The target is the bacterial small ribosomal subunit protein uS8.

Target sequence: MAVHDTIGDFLTIIRNASAARKEKTVTQHSKMRLALLAILKDEGYIADYAEGQNDKGFKTLEITFKYVGSTPAITGIERHSTPGRRLYYGVREIPRVLGGLGVAILTTSKGVMRAREARENGIGGELVCKVW

Starting nanobody sequence: DVQLVESGGGLVQAGGSLRLSCAASGFTSSRYIPYWGRQAPGKGREWVSGISVVLGRTAYASSVKGRFTISRDNAKNTLYLQMNNLKPEDTALYYCARILAGFGPGAKEYWGQGTQVTVSS

Predicted complex (target, then binder):
């Protein structure tokens, strides 16, 4: 079975659509993608997201991008932990993104959350991505 | 080439205020994230405050939160640090920096020479 990085694909879709200045894009639905979008919206990196269905009835996620003037709100978004190289951090080892200006997003035993939330809960996790 | 020049340091009594400036030149990408750091005598460098370019998000070290305010003037490509209610422990060499966050630690990080702030009791 080939190893597939579906989160890496998702982040690439976001990065490319944002760089191309698209207003919206539609992706496949997953619980992980939905959780990431919730954080991205709450932190101000995207304008909105919505669940939907395509013409075949499969669930989708629509992402509405955010721009300040002509500049994307997302300066960068980077996948760090991949299927071939997982990056697990204990609570004391969780890296900061730009001294706290950006957001690190982890998967933990208590779900997908910001690094700040993971530290507050005293738990570590796998670094999924950084956004800034 | 890139250059960062700090100014506005000096000697001030405890409780006083100073405003630091950092003029930047030679940076052609909005992907560089500006911040202020400081280094007190005999101590390591301490991250003080940063501001994101597009969203304008600000962050502060707990030791300065509520007393220091970071801002920038995009037209002048200048970063500011307003320091109020200064304490003797704020005495340090203050430097501004730019970091390209997508390359990890140490990649394409630029610093100025710093401006000395001395707070007398």
């Amino acid at each position: 079975m080939a190893v597939h990085d579906t989160i890496g694909d998702f982040l690439t879709i976001i990065r490319n659509a944002s760089a191309a200045r698209k207003e919206k894009t539609v992706t496949q639905h997953s619980k992980m993608r939905l959780a990431l979008l919730a954080i991205l919206k709450d932190e101000g990196y995207i304008a909105d997201y919505a669940e939907g269905q395509n013409d075949k009835g499969f669930k989708t996620l629509e992402i509405t991008f955010k721009y300040v003037g002509s500049t994307p709100a997302i300066t960068g978004i980077e996948r760090h932990s991949t299927p071939g190289r997982r990056l697990y951090y204990g609570v004391r080892e969780i890296p900061r993104v730009l001294g706290g200006l950006g957001v690190a997003i982890l998967t933990t035993s208590k779900g997908v959350m910001r690094a700040r939330e993971a530290r507050e809960n005293g738990i570590g996790g796998e670094l999924v991505c950084k956004v800034w | 080439d890139v250059q960062l020049v700090e100014s506005g340091g000096g000697l001030v009594q405890a409780g006083g205020s100073l405003r630091l400036s950092c003029a930047a030149s030679g940076f052609t990408s909005s992907r560089y994230i500006p911040y202020w750091g400081r280094q007190a005598p005999g101590k390591g460098r301490e991250w003080v405050s940063g501001i994101s370019v597009v969203l304008g998000r600000t962050a502060y070290a707990s030791s300065v939160k509520g007393r220091f305010t970071i801002s920038r003037d995009n037209a002048k490509n200048t970063l500011y640090l307003q320091m109020n209610n200064l304490k003797p422990e704020d005495t340090a060499l203050y430097y501004c920096a730019r970091i390209l966050a997508g390359f990890g630690p140490g990649a394409k990080e630029y610093w100025g020479q710093g401006t000395q702030v001395t707070v007398s009791s």

All structures and outcomes here are computed predictions, not laboratory measurements.

In round 1, Arg57Val in the binder's CDR2 is predicted to weaken binding sharply. Arg57 forms a salt bridge with target Glu43 and hydrogen bonds to that residue's backbone and to Tyr45. Valine's side chain can do neither, which probably explains why the variant finds no reliable pose. The starting design remains the incumbent, the best so far.

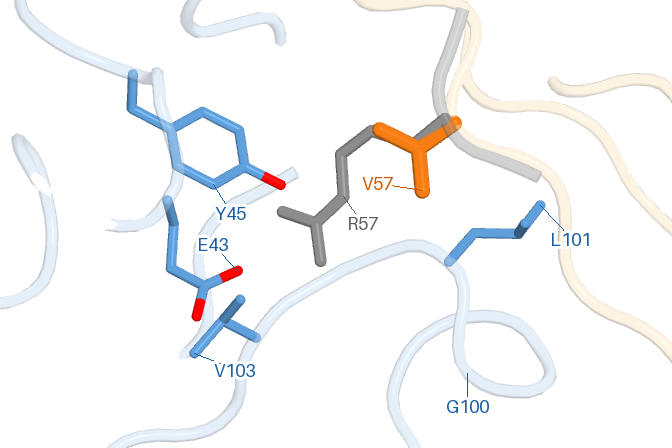
Arg57Val, with the old side chain in gray, the new one in orange, and target residues including Glu43 and Tyr45 in blue. Dashes in these pictures mark polar contacts in a single prediction; some don't hold up in repeat predictions, and the text doesn't count them.

In round 2, the predicted grip of the Gly50Leu/Leu55Trp variant loosens. In the incumbent's CDR2, Gly50 grazes target Leu101, and Leu55 rests on target Gly44 and Tyr45. The rejected variant cannot be placed with confidence, and either larger side chain could be crowding the interface.

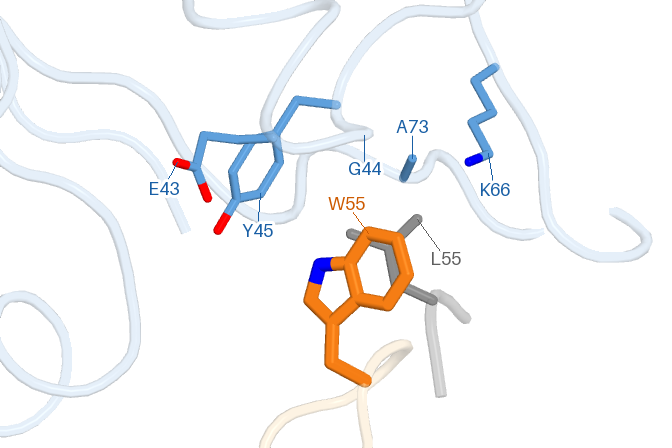
Leu55Trp beside target Gly44 and Tyr45.

Round 3 models Ile99Leu/Gly102Leu in CDR3, which appears to enhance binding. Ile99 only brushes target Leu98, whereas Leu99 packs against both Leu98 and Trp132. Binder position 102 trades faint contact with target Glu78 and Trp132 for faint contact with Arg15. The pose shifts, bringing binder Ile33 onto target Thr75 and binder Tyr35 and Trp47 onto target Leu98. Better burial of that hydrophobic leucine is a plausible cause, though the changes are not tested separately. This variant becomes the incumbent.

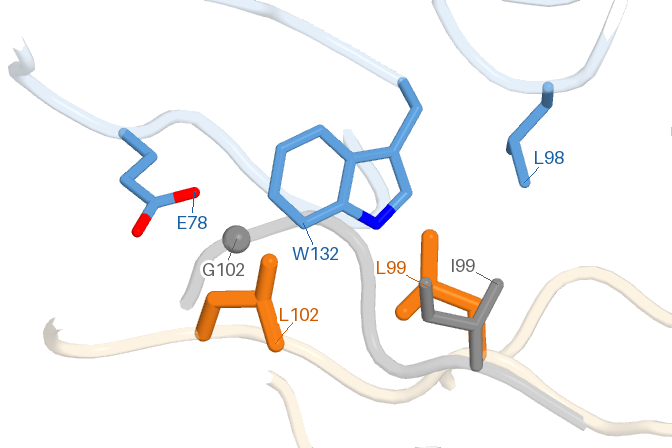
Ile99Leu/Gly102Leu near target Glu78, Leu98 and Trp132, with the old binder laid onto the new pose.

In round 4, Leu55Ile/Ala59Tyr greatly weakens predicted binding. Binder Leu55 lies against target Tyr45 and binder Ala59 against target Leu101, but the variant has no dependable pose. Tyrosine may be too large for alanine's place. The incumbent stays.

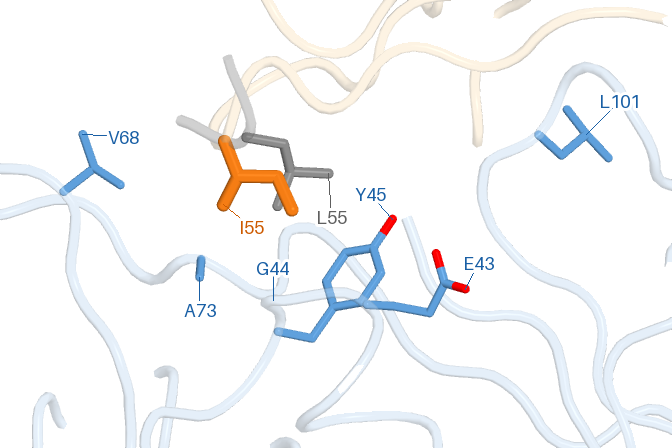
Leu55Ile near target Gly44, Tyr45 and Ala73.

In round 5, the modeled grip of Ser52Val/Gly104Lys loosens markedly, and the pair is dropped. Binder Ser52 scarcely reaches target Leu101, and binder Gly104 has no lasting contact. These sparse contacts do not explain why the variant fails to settle on the target.

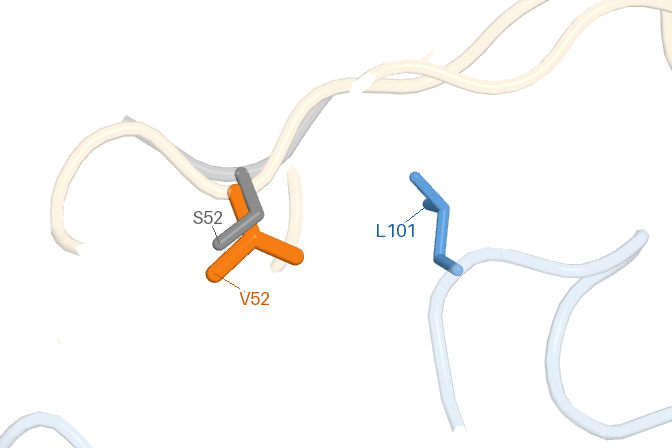
Ser52Val beside target Leu101.

Round 6 models Ile33Thr/Leu99Tyr, which appears to impair binding severely. Binder Ile33, in CDR1, sits against target Thr75 and Leu98, while binder Leu99 meets target Leu98 and Trp132. A smaller, polar residue and a bulkier ring may together disrupt this largely hydrophobic cluster. No convincing pose emerges, and the incumbent stands.

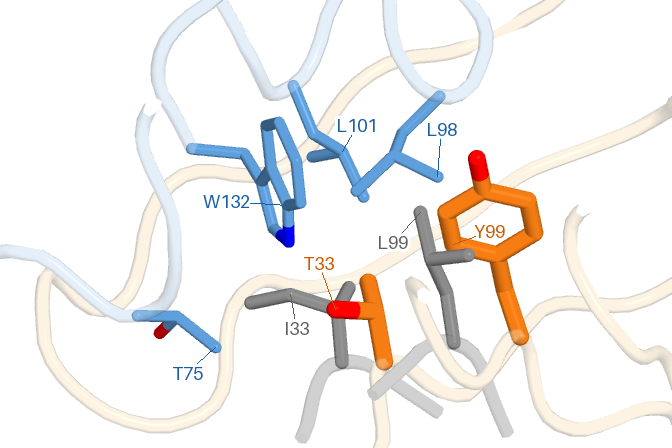
Ile33Thr/Leu99Tyr with target Thr75, Leu98 and Trp132.

In round 7, Leu99Ile/Gly104Ser is expected to weaken binding and is set aside. Binder position 99 loses its packing against target Leu98 and Trp132, while 104 still has no steady partner. The pose shifts and makes new contacts elsewhere, but binder Ile33 leaves target Thr75 and binder Tyr35 leaves target Leu98. This partial reversal of round 3 suggests that leucine's shape suits position 99 better than isoleucine's.

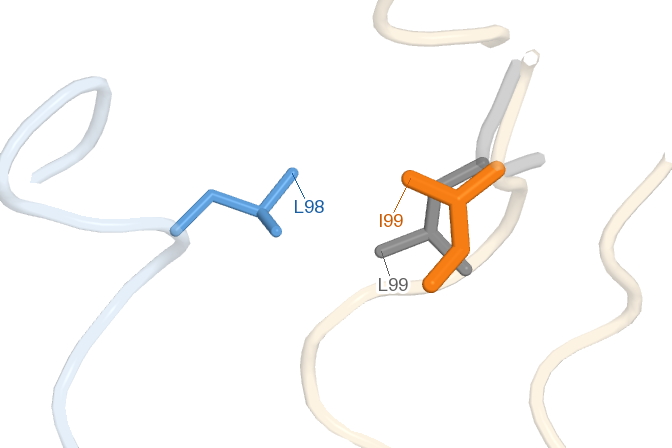
Leu99Ile near target Leu98, with the old binder laid onto the new pose.

In round 8, the computed grip of Tyr35Arg/Ala59Leu loosens greatly. Binder Tyr35 and Ala59 contact target Leu98 and Leu101, respectively, whereas the variant has no clear placement. A charge beside a hydrophobic patch could be responsible, as could extra bulk at 59. Neither change is kept.

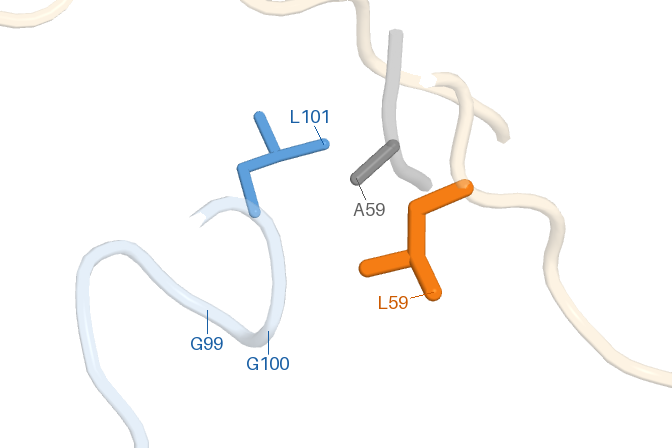
Ala59Leu beside target Gly99, Gly100 and Leu101.

Round 9 models Arg31Lys/Leu55Ile, which appears to impair binding. Arg31, in CDR1, lies against target Pro72 and Thr75 and hydrogen bonds to the backbone of Ile74 and Thr75. Lysine, lacking arginine's broad guanidinium group, merely grazes Thr75. Binder Ile55 keeps target Tyr45 and adds Ala73, but binder Leu99 loses target Trp132. The losses seem to outweigh the gains, and the incumbent stays.

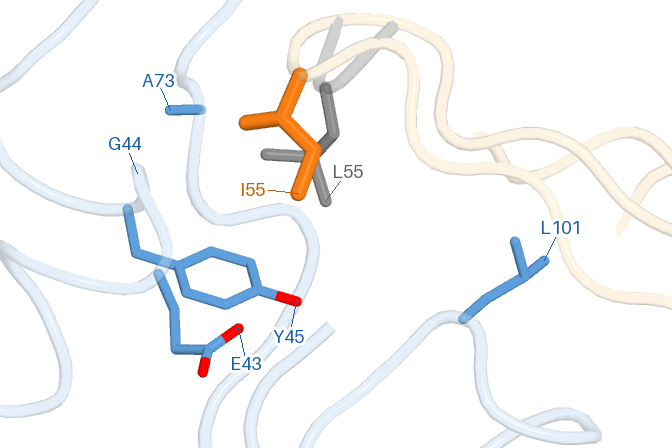
Leu55Ile with target Tyr45 and Ala73.

In round 10, Tyr32Arg weakens predicted binding and is discarded. This CDR1 tyrosine only skims target Thr75, and arginine makes no lasting contact. Binder Leu55 gains target Gly44 while binder Tyr35 loses target Leu98, so the effect may be indirect, perhaps through the shape of CDR1.

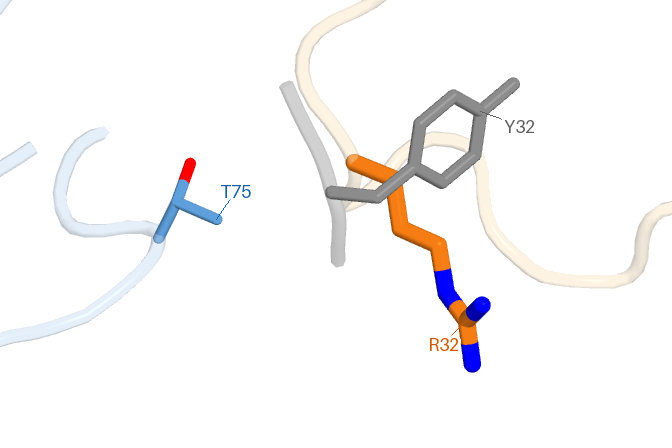
Tyr32Arg near target Thr75.

In round 11, the predicted grip of Arg31Tyr neither tightens nor loosens appreciably. Tyrosine preserves the packing against target Pro72 and Thr75 and the hydrogen bond to the Ile74 backbone. It gives up the bond to Thr75 but adds packing against Ile74, apparently an even trade. The incumbent keeps Arg31.

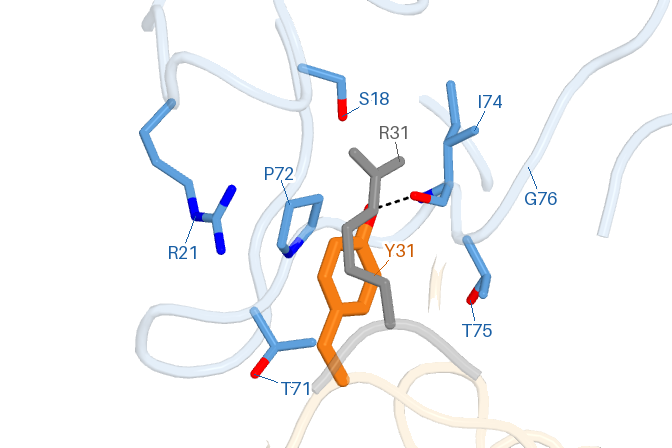
Arg31Tyr with target Pro72, Ile74 and Thr75.

Round 12 models Arg31Lys/Pro105Gly, which appears to impair binding. Lys31 again retains only a light touch on target Thr75, while binder position 105 brushes target Glu78 with either residue. The pose shifts, costing packing around target Leu98 and Trp132. Lysine is a shared suspect with round 9, though glycine may also make CDR3 more flexible. Both changes are dropped.

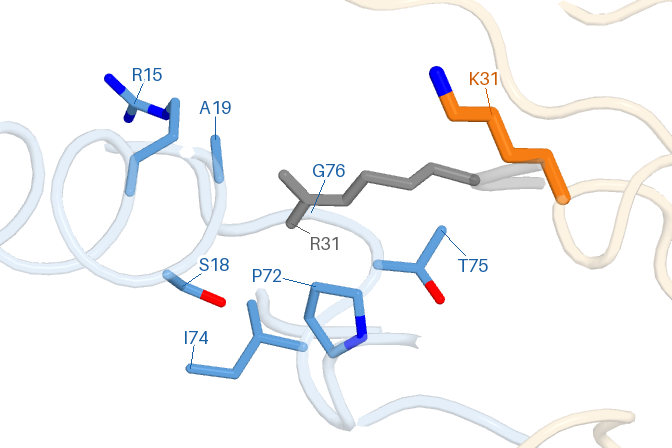
Arg31Lys with target Pro72, Ile74 and Thr75.

In round 13, Arg57Gly is predicted to weaken binding. The salt bridge to target Glu43 and the hydrogen bonds to the Glu43 and Leu101 backbones disappear, leaving marginal contact with Leu101. Together with round 1, this points to a need for arginine's reach and charge, and Arg57 stays.

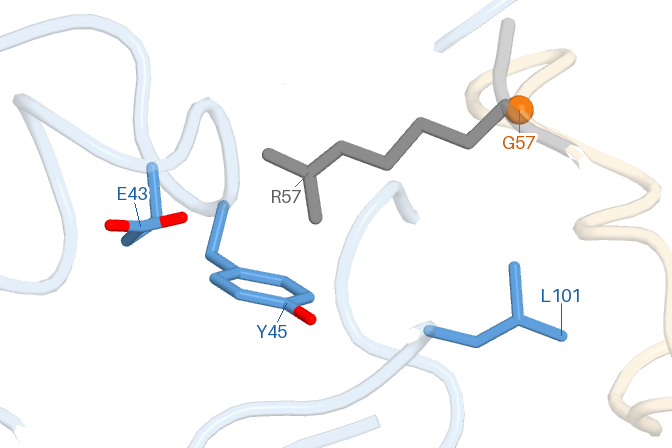
Arg57Gly with target Glu43, Tyr45 and Leu101.

In round 14, the modeled grip of Leu99Ile/Leu102Tyr loosens. Binder Tyr102 packs against target Trp132, where Leu102 only grazes target Arg15. However, binder Ile99 loses Trp132 and hardly reaches target Leu98, which binder Tyr35 also leaves. The new aromatic contact apparently cannot compensate, and the incumbent holds.

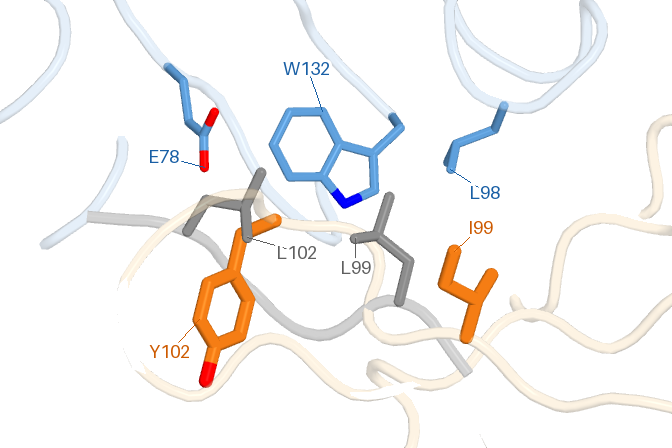
Leu99Ile/Leu102Tyr with target Glu78, Leu98 and Trp132.

Round 15 models Tyr32Asn/Ile33Arg, which appears to impair binding drastically. Binder Tyr32 makes little contact, but Ile33 fits against target Thr75 and Leu98, where a long, charged side chain is probably hard to accommodate. The variant yields no trustworthy pose and is rejected.

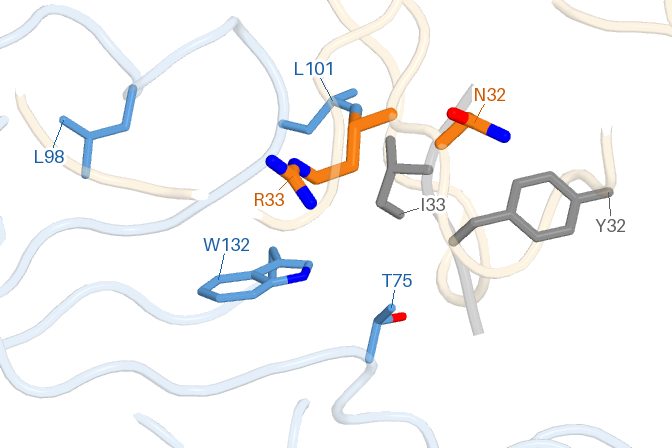
Tyr32Asn/Ile33Arg near target Thr75, Leu98 and Trp132.

In round 16, Ser52His/Leu100Phe improves predicted binding and becomes the incumbent. Where binder Ser52 just brushes target Leu101, the longer histidine hydrogen bonds to target Thr75 and the Ala73 backbone. Binder Leu55 and Arg57 gain packing against target Gly44 and Leu101, respectively, although binder Tyr35 loses target Leu98. Binder position 100 has no steady contact before or after, so histidine offers the more visible explanation, but phenylalanine may contribute indirectly.

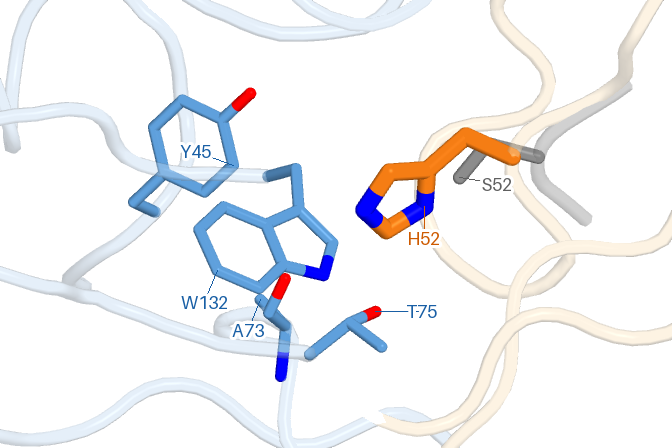
Ser52His with target Ala73 and Thr75.

In round 17, the computed grip of Phe103Ser tightens. Phe103, in CDR3, presses a nonpolar ring against target Glu78, whereas serine hydrogen bonds to that glutamate through both its side chain and its backbone. Hydrogen bond donors likely suit the carboxylate better. The change joins the incumbent.

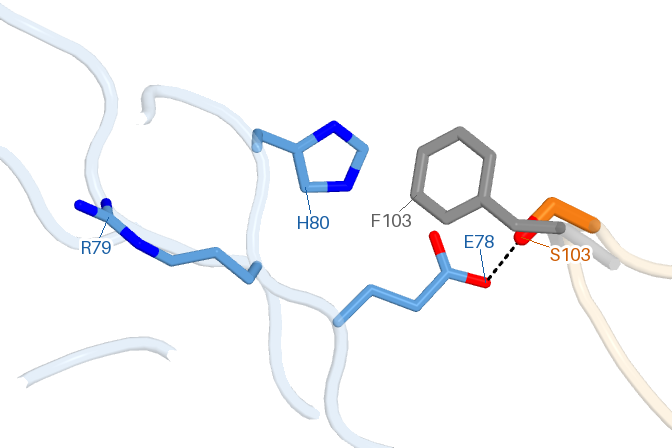
Phe103Ser beside target Glu78, Arg79 and His80.

Round 18 models Ser30Tyr/Leu102Val, which appears to leave binding essentially unaffected. Binder position 30 grazes target Thr71 either way. Leu102 by now packs against target Glu78 and Trp132, while valine only skims Arg15. Binder His52 and Val54 also lose contacts, but gains by binder Tyr35, Leu99 and Gly104 may offset this. The incumbent is retained.

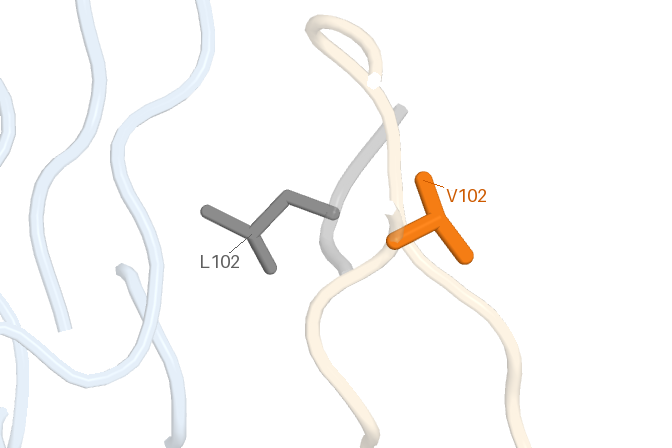
Leu102Val, with the old binder laid onto the new pose.

The best design overall comes from round 17 and carries Ser52His/Ile99Leu/Leu100Phe/Gly102Leu/Phe103Ser. It is predicted to bind far better than the start, with moderate confidence in the modeled interface.

Final sequence: DVQLVESGGGLVQAGGSLRLSCAASGFTSSRYIPYWGRQAPGKGREWVSGIHVVLGRTAYASSVKGRFTISRDNAKNTLYLQMNNLKPEDTALYYCARLFALSGPGAKEYWGQGTQVTVSS

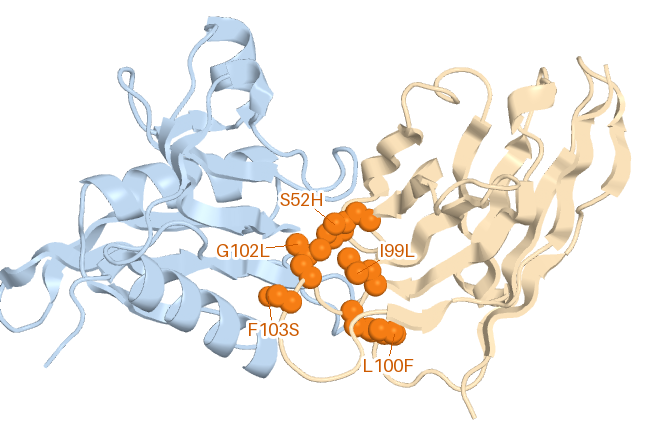
The final complex, with the target in pale blue, the binder in pale orange, and side chains that differ from the start as orange spheres.

The predictions favor a binder that covers target Leu98 and Trp132 with hydrophobic side chains, here Ile33, Trp47, Leu99 and Leu102. Around that patch they favor matched polar partners: Arg57 for target Glu43, Ser103 for target Glu78, and His52, tested only alongside Phe100, for target Thr75. Binder position 31 accepts arginine or tyrosine against target Pro72, while binder Val54, Leu55 and a small Ala59 complete the packing. They disfavor replacing Arg57 with a short, uncharged residue and putting arginine at 32. On the weaker evidence of paired changes, it is also best to avoid lysine at 31, polar or charged residues at 33, arginine at 35, bulk at 59, and isoleucine or tyrosine at 99.